# Nanobody design review: a Cellulomonas TfoX/Sxy protein

The target is a TfoX/Sxy-family transcriptional regulator of competence genes from Cellulomonas, possibly a single domain of it.

Target sequence: MAGGRGTGTSGSAPRDGLLARVDALTAHHEDRETKRMFGGTAVMLDGVMAVAVMRDGLLVRVDPSQGPGLLREPGVEPFVMGGQEGSPGWVRVLAEVLEDDDELEEWVDRGVARARVLGALPDAGTRARRRRAARS

Starting nanobody sequence: EVQLVESGGGLVQPGGSLRLSCAASGGILRLRNAGWFRQAPGKEREFVAAIRAFRGETAYADSVKGRFTISADNSKNTAYLQMNSLKPEDTAVYYCAKRRNGGYADWGQGTLVTVSS

Predicted structure:
Amino acid sequence: MAGGRGTGTSGSAPRDGLLARVDALTAHHEDRETKRMFGGTAVMLDGVMAVAVMRDGLLVRVDPSQGPGLLREPGVEPFVMGGQEGSPGWVRVLAEVLEDDDELEEWVDRGVARARVLGALPDAGTRARRRRAARS
Amino acid sequence: EVQLVESGGGLVQPGGSLRLSCAASGGILRLRNAGWFRQAPGKEREFVAAIRAFRGETAYADSVKGRFTISADNSKNTAYLQMNSLKPEDTAVYYCAKRRNGGYADWGQGTLVTVSS
């Protein structure tokens, strides 16, 4: 009964945790840094947070105009901090959704894409760092 | 309990069309990455079509290519299979399944499609 379903899983290590999986998905970005934020680990691209790995899921930066539609999807919740309504530019994706590798990849890609949009906006500090990072 | 529910099956004449729908009943299953399979009596379940909606990718079995179209509506958490130019050999129970980790899991109970004169 125990553990026999499916093929080829005998002897396999348990799945990597969410942080390790997000780390693997984002490691190729040369301007990537991580910081402790929101009680979890934030992935920063040229100083702009793309996603944050939290105990119960993934905080994802999104286009605010898409936020309401995304929040109607199962397993996507508002990001609430300090008892206030969440920012429309963020959603929290529950860990159960992210057990699916395809979903995790897609949500990380969404956060990365939004962070890149924000990093390209006129901001002397961010724009300057981005130009310097591109020289490497 | 979360389940996938297929609908839209029925009896149709050769050359006719049907549109199958697949929706999640509660829970957090997401059908943006989904597939359709079918099983005729006495035969193995066979692949029909798949979609990865975020990636914009679709795939079809050779036997249905050009006649069937898979799509997804992420706002409704629903996948569809448009079946045109139906033939008697398309008669089967059609199942949808959630694509998960490179495979398929979380199957529906199926909807019967009968193509007969």
């Amino acid at each position: 009964m125990a553990g026999g379903r499916g093929t080829g899983t005998s002897g396999s290590a348990p799945r990597d945790g969410l942080l390790a999986r997000v780390d693997a998905l984002t490691a190729h970005h040369e301007d990537r840094e991580t910081k402790r934020m929101f009680g979890g680990t934030a992935v920063m691209l040229d100083g702009v947070m793309a996603v944050a790995v939290m105990r119960d899921g993934l905080l994802v930066r999104v286009d605010p105009s898409q936020g309401p539609g995304l929040l109607r999807e199962p397993g996507v919740e508002p990001f609430v901090m300090g008892g206030q309504e969440g920012s429309p530019g963020w959603v929290r994706v529950l860990a159960e959704v992210l057990e699916d590798d395809d979903e995790l990849e897609e949500w990380v890609d969404r956060g990365v894409a939004r962070a890149r949009v924000l990093g390209a906006l006129p901001d002397a500090g961010t724009r300057a760092r981005r130009r310097r990072a591109a020289r490497s | 309990e979360v389940q996938l529910v297929e609908s839209g099956g029925g009896l149709v004449q050769p050359g006719g069309s049907l549109r199958l729908s697949c929706a999640a009943s509660g829970g957090i299953l997401r059908l943006r990455n989904a597939g359709w399979f079918r099983q005729a009596p006495g035969k193995e379940r066979e692949f029909v079509a798949a979609i990865r909606a975020f990636r914009g990718e679709t795939a079809y079995a050779d036997s249905v290519k050009g006649r069937f179209t898979i799509s997804a509506d992420n706002s409704k958490n629903t996948a569809y299979l448009q079946m045109n130019s139906l033939k008697p050999e398309d008669t089967a129970v059609y199942y949808c399944a959630k694509r998960r980790n490179g495979g398929y899991a979380d199957w529906g109970q199926g909807t019967l499609v009968t193509v007969s004169s």

The site centres on the target's largely helical, acidic stretch from Glu96 to Asp109, with neighbouring loops. Numbering is sequential along each chain, not an antibody scheme. All structures and binding outcomes here are computed, and none is measured.

Each variant is compared with the baseline, the best design so far. Initially that is the starting nanobody, which has no reliable pose.

## 1. Arg32→Asn and Arg99→Pro

These mutations remove positive charges from the binder's CDR1 and CDR3, where neither arginine has known contacts. With both, the binder is predicted to bind about as tightly as before. Its placement stays uncertain, and the baseline stands.

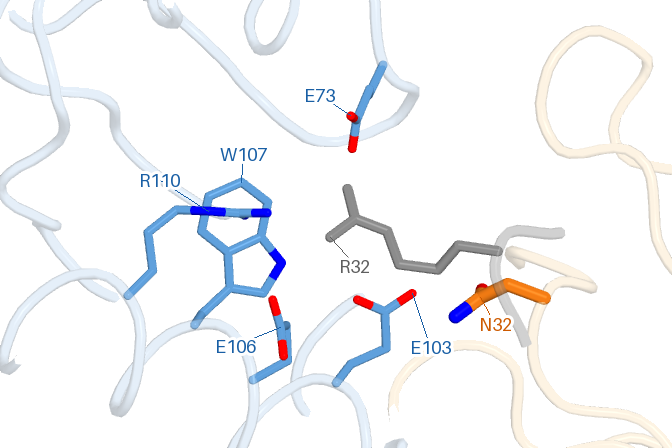
Arg32→Asn near target Glu73, Glu103 and Glu106, with the old side chain gray, the new one orange and target residues blue. Each close-up shows one of several predicted models, with close polar atoms joined by dashes; the text counts only contacts that most of the models share.

## 2. Arg32→Tyr and Arg100→Ile

Arginines in CDR1 and CDR3, again without assignable partners, become aromatic and aliphatic. When the pair is introduced, predicted binding weakens. Losing positive charge may hurt against an acidic surface, but the previous variant loses as much and ties, so charge alone is no explanation.

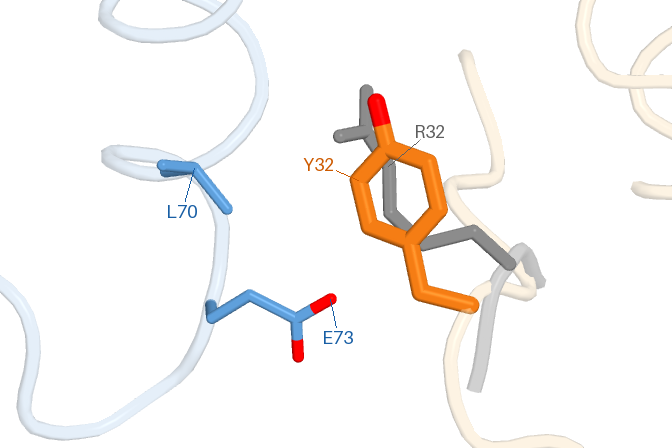
Arg32→Tyr near target Leu70 and Glu73, with the old binder laid onto the new pose.

## 3. Arg55→Asn and Lys98→Arg

CDR2 loses a charge while CDR3 swaps one basic residue for another, both at positions with no established contacts. Against the baseline, this variant loses on predicted affinity. No dependable pose emerges, and the two effects cannot be separated.

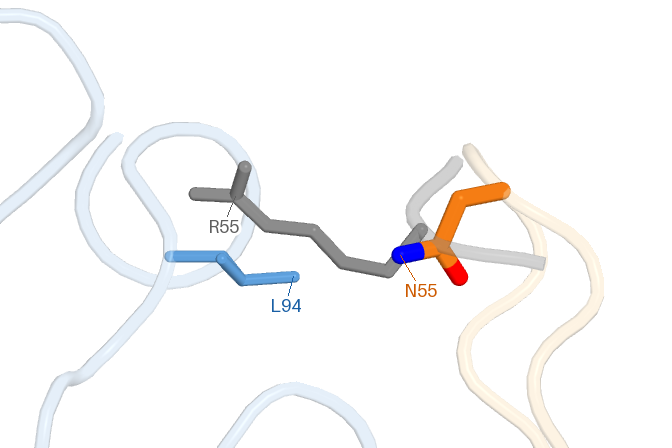
Arg55→Asn near target Leu94, with the old binder laid onto the new pose.

## 4. Lys98→Phe

The same CDR3 lysine, its partners still unknown, becomes a hydrophobic ring. The prediction is reduced binding. There is no trustworthy pose to explain it, though a flexible amine plausibly suits an acidic site better than a ring does.

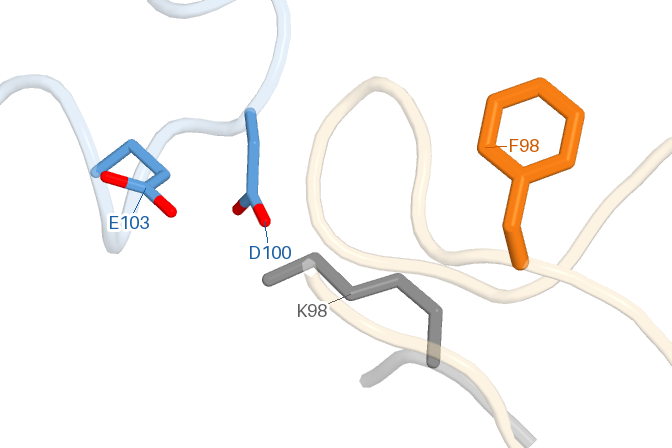
Lys98→Phe near target Asp100 and Glu103.

## 5. Arg32→Lys

This CDR1 mutation keeps the charge of an arginine with no defined contacts, but on a smaller group. It appears beneficial to predicted binding and becomes the baseline.

The binder now has a credible pose. Its Lys32 forms salt bridges with target Glu103 and Glu106, although the like-charged target Arg110 is close. A cation suits these acids, but arginine is one too, so the contacts do not explain lysine's advantage here.

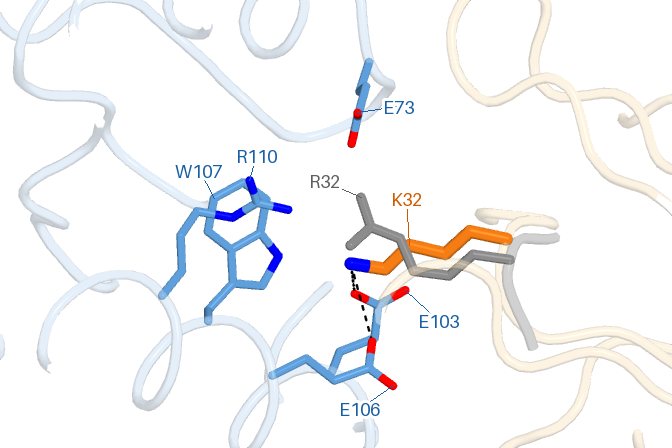
Arg32→Lys near target Glu73, Glu103, Glu106 and Arg110.

## 6. Arg55→Ser and Asn101→Thr

In CDR2, binder Arg55 lies against target Glu105 and pairs with it and Asp109. In CDR3, binder Asn101 hydrogen-bonds through its backbone to target Asp100 and also bonds to the backbone of target Asp101.

The modelled interface after both mutations is plausibly much less stable. The pose is no longer reliable. Serine cannot replace the salt bridges, a likely cost, though the threonine may contribute too.

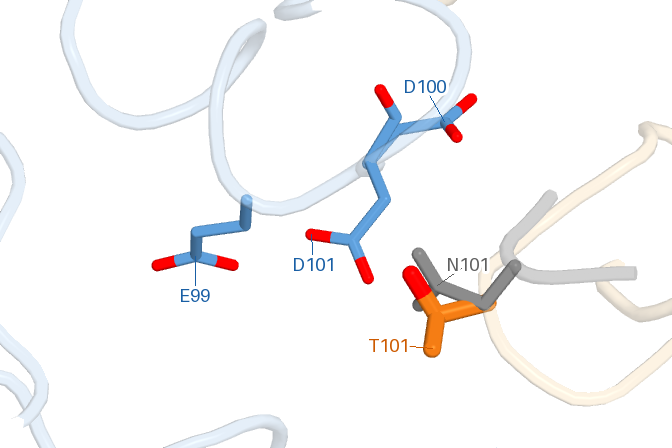
Asn101→Thr near target Glu99, Asp100 and Asp101, with the variant laid onto the earlier design's pose.

## 7. Arg55→Lys

Here only the binder arginine bridging target Glu105 and Asp109 changes, and its charge is kept. With lysine, the binder is predicted to bind less tightly, and its placement becomes uncertain. Charge alone seems insufficient: arginine's longer reach and broad guanidinium group probably engage these acids better.

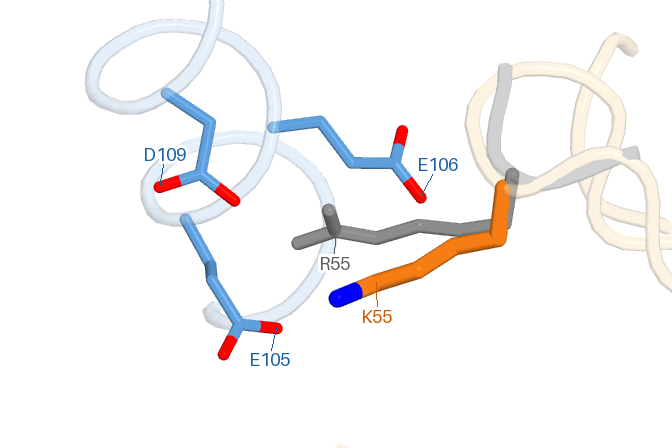
Arg55→Lys near target Glu105, Glu106 and Asp109, with the variant laid onto the earlier design's pose.

## 8. Arg55→Asp

This mutation reverses the binder's charge opposite target Glu105 and Asp109. When it is introduced, predicted binding is greatly weakened, with no settled pose. Aspartate presumably trades attraction for repulsion, consistent with a larger penalty than lysine's.

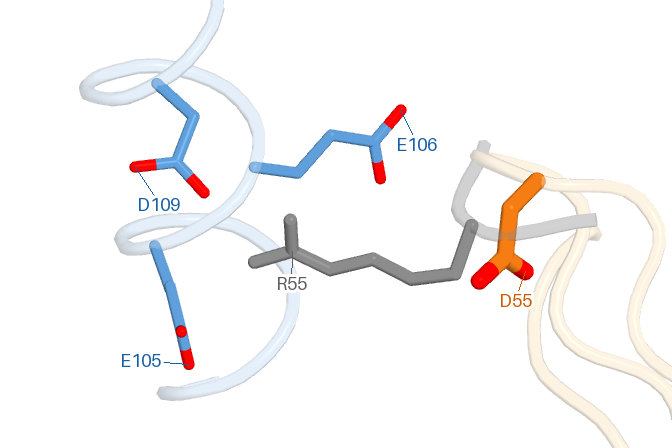
Arg55→Asp near target Glu105, Glu106 and Asp109.

## 9. Arg52→Lys and Asp106→Gln

Binder Arg52, in CDR2, forms salt bridges with target Asp102, Glu105 and Glu106. Binder Asp106, in CDR3, has no persistent partner.

Against the baseline, the variant loses on predicted affinity and lacks a dependable pose. Lysine may cover the acid cluster less well in this arrangement, but the glutamine could also be responsible.

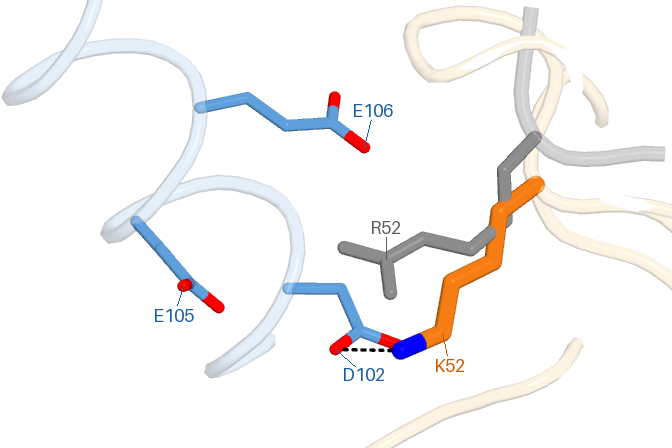
Arg52→Lys near target Asp102, Glu105 and Glu106.

## 10. Arg52→Lys and Arg55→Ala

Both CDR2 arginines change. Between them they pair with target Asp102, Glu105, Glu106 and Asp109. The prediction is sharply reduced binding, again without a reliable pose. The drop exceeds that of the previous Lys52 variant, which suggests a cost from Ala55, though alanine is not tested alone.

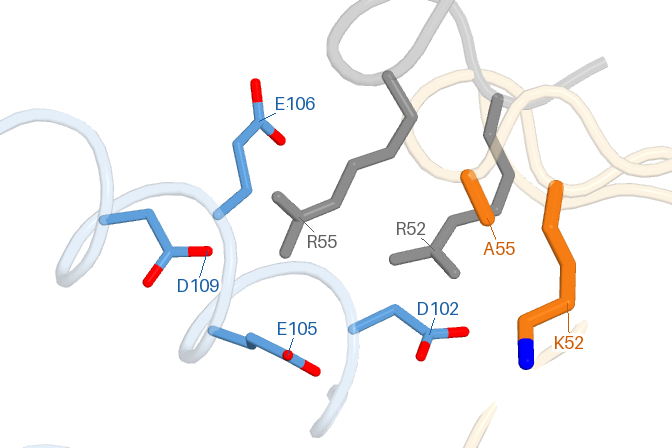
Arg52→Lys and Arg55→Ala near target Asp102, Glu105, Glu106 and Asp109.

## 11. Arg100→Ser and Asn101→Ile

In CDR3, binder Arg100 rests against target Asp100, while binder Asn101 hydrogen-bonds with target Asp100 and Asp101. The pair of mutations appears detrimental to predicted binding, and the pose becomes uncertain. Serine offers less packing surface and isoleucine has no polar side-chain group, so either could matter. The baseline still carries only Arg32→Lys.

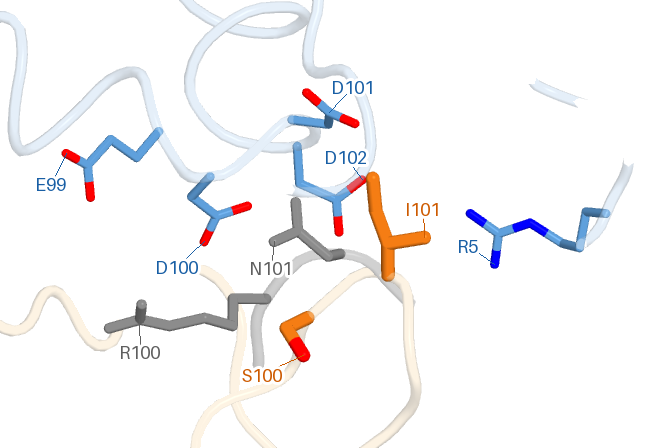
Arg100→Ser and Asn101→Ile near target Glu99, Asp100 and Asp101.

## 12. Phe54→Tyr and Arg100→Tyr

Binder Phe54, in CDR2, packs against target Glu106 and Arg110, and binder Arg100 against target Asp100. The modelled interface after both mutations is plausibly much more stable, and the variant becomes the baseline.

The pose shifts. Binder Tyr54 lies along target Asp102, Glu105, Glu106 and Asp109, hydrogen-bonding to Asp109 and, through its backbone, to Asp102. Binder Tyr100 sits against target Arg5 and Glu99. Binder Glu1 and Leu29 gain contact with target Glu96, and binder Lys32 now packs on target Glu103. Binder Arg30 gives up contacts with target Glu73, Pro74 and Val97.

Tyr54 plausibly helps by keeping the ring while adding a hydrogen-bond donor for a carboxylate. With two mutations and a moved pose, however, neither can be credited alone.

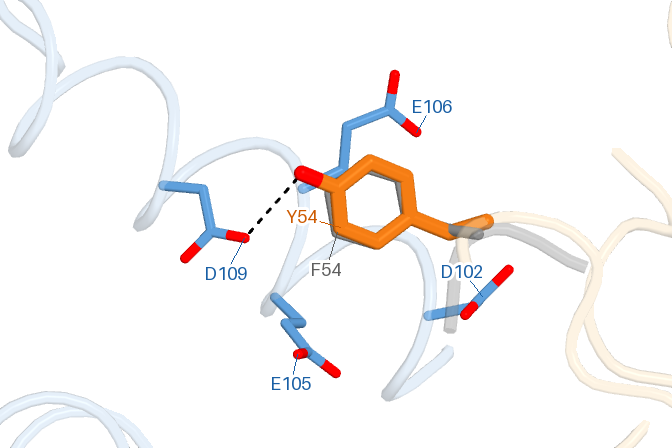
Phe54→Tyr near target Asp102, Glu105, Glu106 and Asp109, with the old binder laid onto the new pose.

## 13. Arg55→Tyr

In the current baseline, binder Arg55 packs against target Glu105 and forms a salt bridge with it. With tyrosine there, the binder is predicted to bind far less tightly.

Tyr55 touches target Glu106 and hydrogen-bonds to target Asp109, but the salt bridge is gone and the pose moves. Binder Arg30 contacts target Pro74, Val97 and Glu103, while binder Glu1 and Leu29 leave target Glu96 and binder Arg52 loses its bond to the target Asp101 backbone. A neutral donor apparently cannot stand in for this arginine, so the baseline stays.

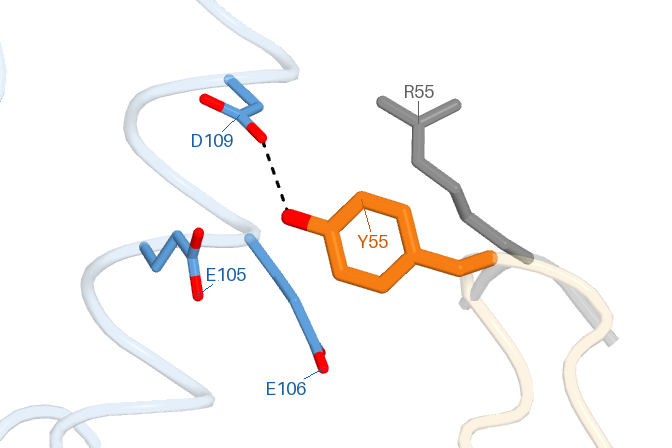
Arg55→Tyr near target Glu105, Glu106 and Asp109, with the old binder laid onto the new pose.

## 14. Lys32→Arg and Arg52→Lys

Binder Lys32 pairs with target Glu103 and Glu106. Binder Arg52 pairs with target Asp102 and Glu105, and also packs on target Asp101 and bonds to its backbone. When the two residue types are exchanged, predicted binding improves, giving a new baseline.

Binder Arg32 keeps the lysine's salt bridges and adds target Asp102, engaging both its carboxylate and its backbone. Binder Lys52 packs on Asp102 and keeps the bridge to Glu105. Binder Asn33 gains contact with target Asp100 and Asp102.

In effect, the Asp102 salt bridge passes from CDR2 to CDR1. Both residues fare worse in earlier backgrounds, so their value probably depends on each other or on the shifted pose.

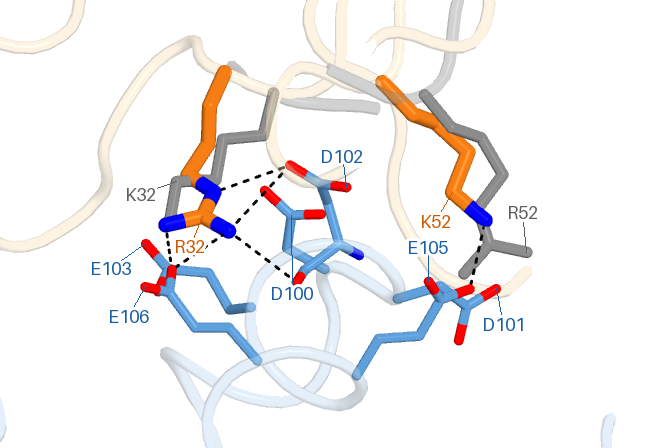
Lys32→Arg and Arg52→Lys near target Asp102, Glu103, Glu105 and Glu106.

## 15. Tyr100→Phe and Tyr104→Phe

Two CDR3 tyrosines lose their hydroxyls. Binder Tyr100 only grazes target Glu99, and binder Tyr104 has no lasting target contact. Against the baseline, the variant loses heavily on predicted affinity and has no reliable pose. Such sparse contacts do not explain the drop, although an effect on loop conformation is possible.

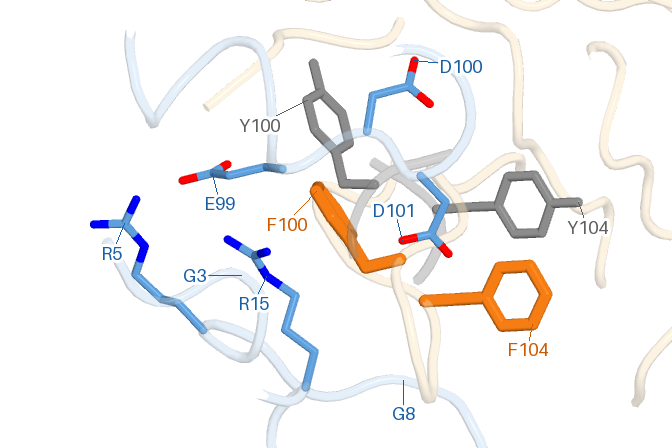
Tyr100→Phe and Tyr104→Phe near target Arg5, Arg15, Glu99 and Asp100.

## 16. Ala105→Gly

Binder Ala105, in CDR3, just brushes target Gly4. The prediction for removing its methyl group is essentially unchanged binding. The pose shifts and glycine makes no steady contact, suggesting that the methyl contributes little. The baseline keeps alanine.

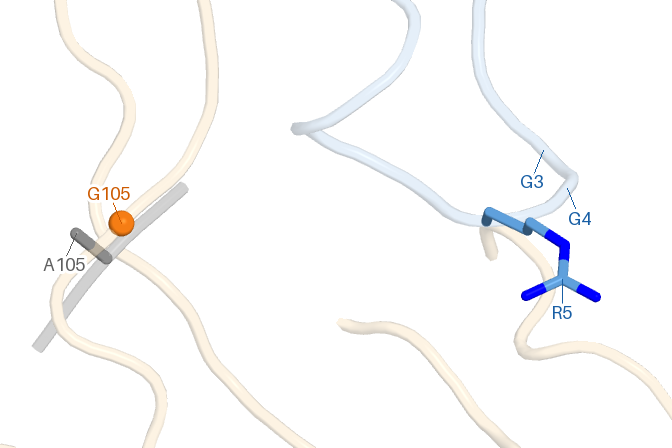
Ala105→Gly near target Gly3, Gly4 and Arg5.

## The best design and what the target favors

Variant 14 is the best design, with a confidently modelled interface and far better predicted binding than the start. It carries Arg52→Lys, Phe54→Tyr and Arg100→Tyr, with position 32 back at its original arginine.

Final sequence: EVQLVESGGGLVQPGGSLRLSCAASGGILRLRNAGWFRQAPGKEREFVAAIKAYRGETAYADSVKGRFTISADNSKNTAYLQMNSLKPEDTAVYYCAKRYNGGYADWGQGTLVTVSS

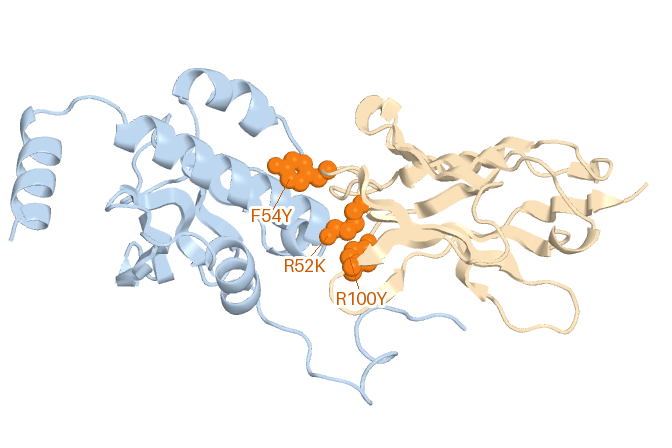
The whole final complex, with the target pale blue, the binder pale orange and side chains that differ from the start as orange spheres.

The predictions favor basic side chains matched to particular target acids. Binder Arg55, paired with target Glu105 and Asp109, has the strongest support, since every variant replacing it fares worse. Binder Arg32 engages target Asp102, Glu103 and Glu106, and binder Lys52 meets target Glu105. These two are best treated as a pair. Binder Arg30 adds salt bridges to target Glu73 and Glu103, and binder Lys98 to target Asp100.

Around these charges, the models favor side chains that both pack and hydrogen-bond: binder Tyr54 at target Asp109, binder Asn33 at target Asp100, and binder Asn101 near target Asp16, Arg21 and Glu99. Binder Ile28 and Leu29 supply nonpolar packing against target Glu96 and Val97, though neither is varied here.

The predictions argue against acidic or neutral residues at binder position 55, phenylalanine at 98, and removing the hydroxyls at 100 and 104 together. They also caution against treating lysine and arginine as interchangeable, because the preferred one depends on position and surroundings.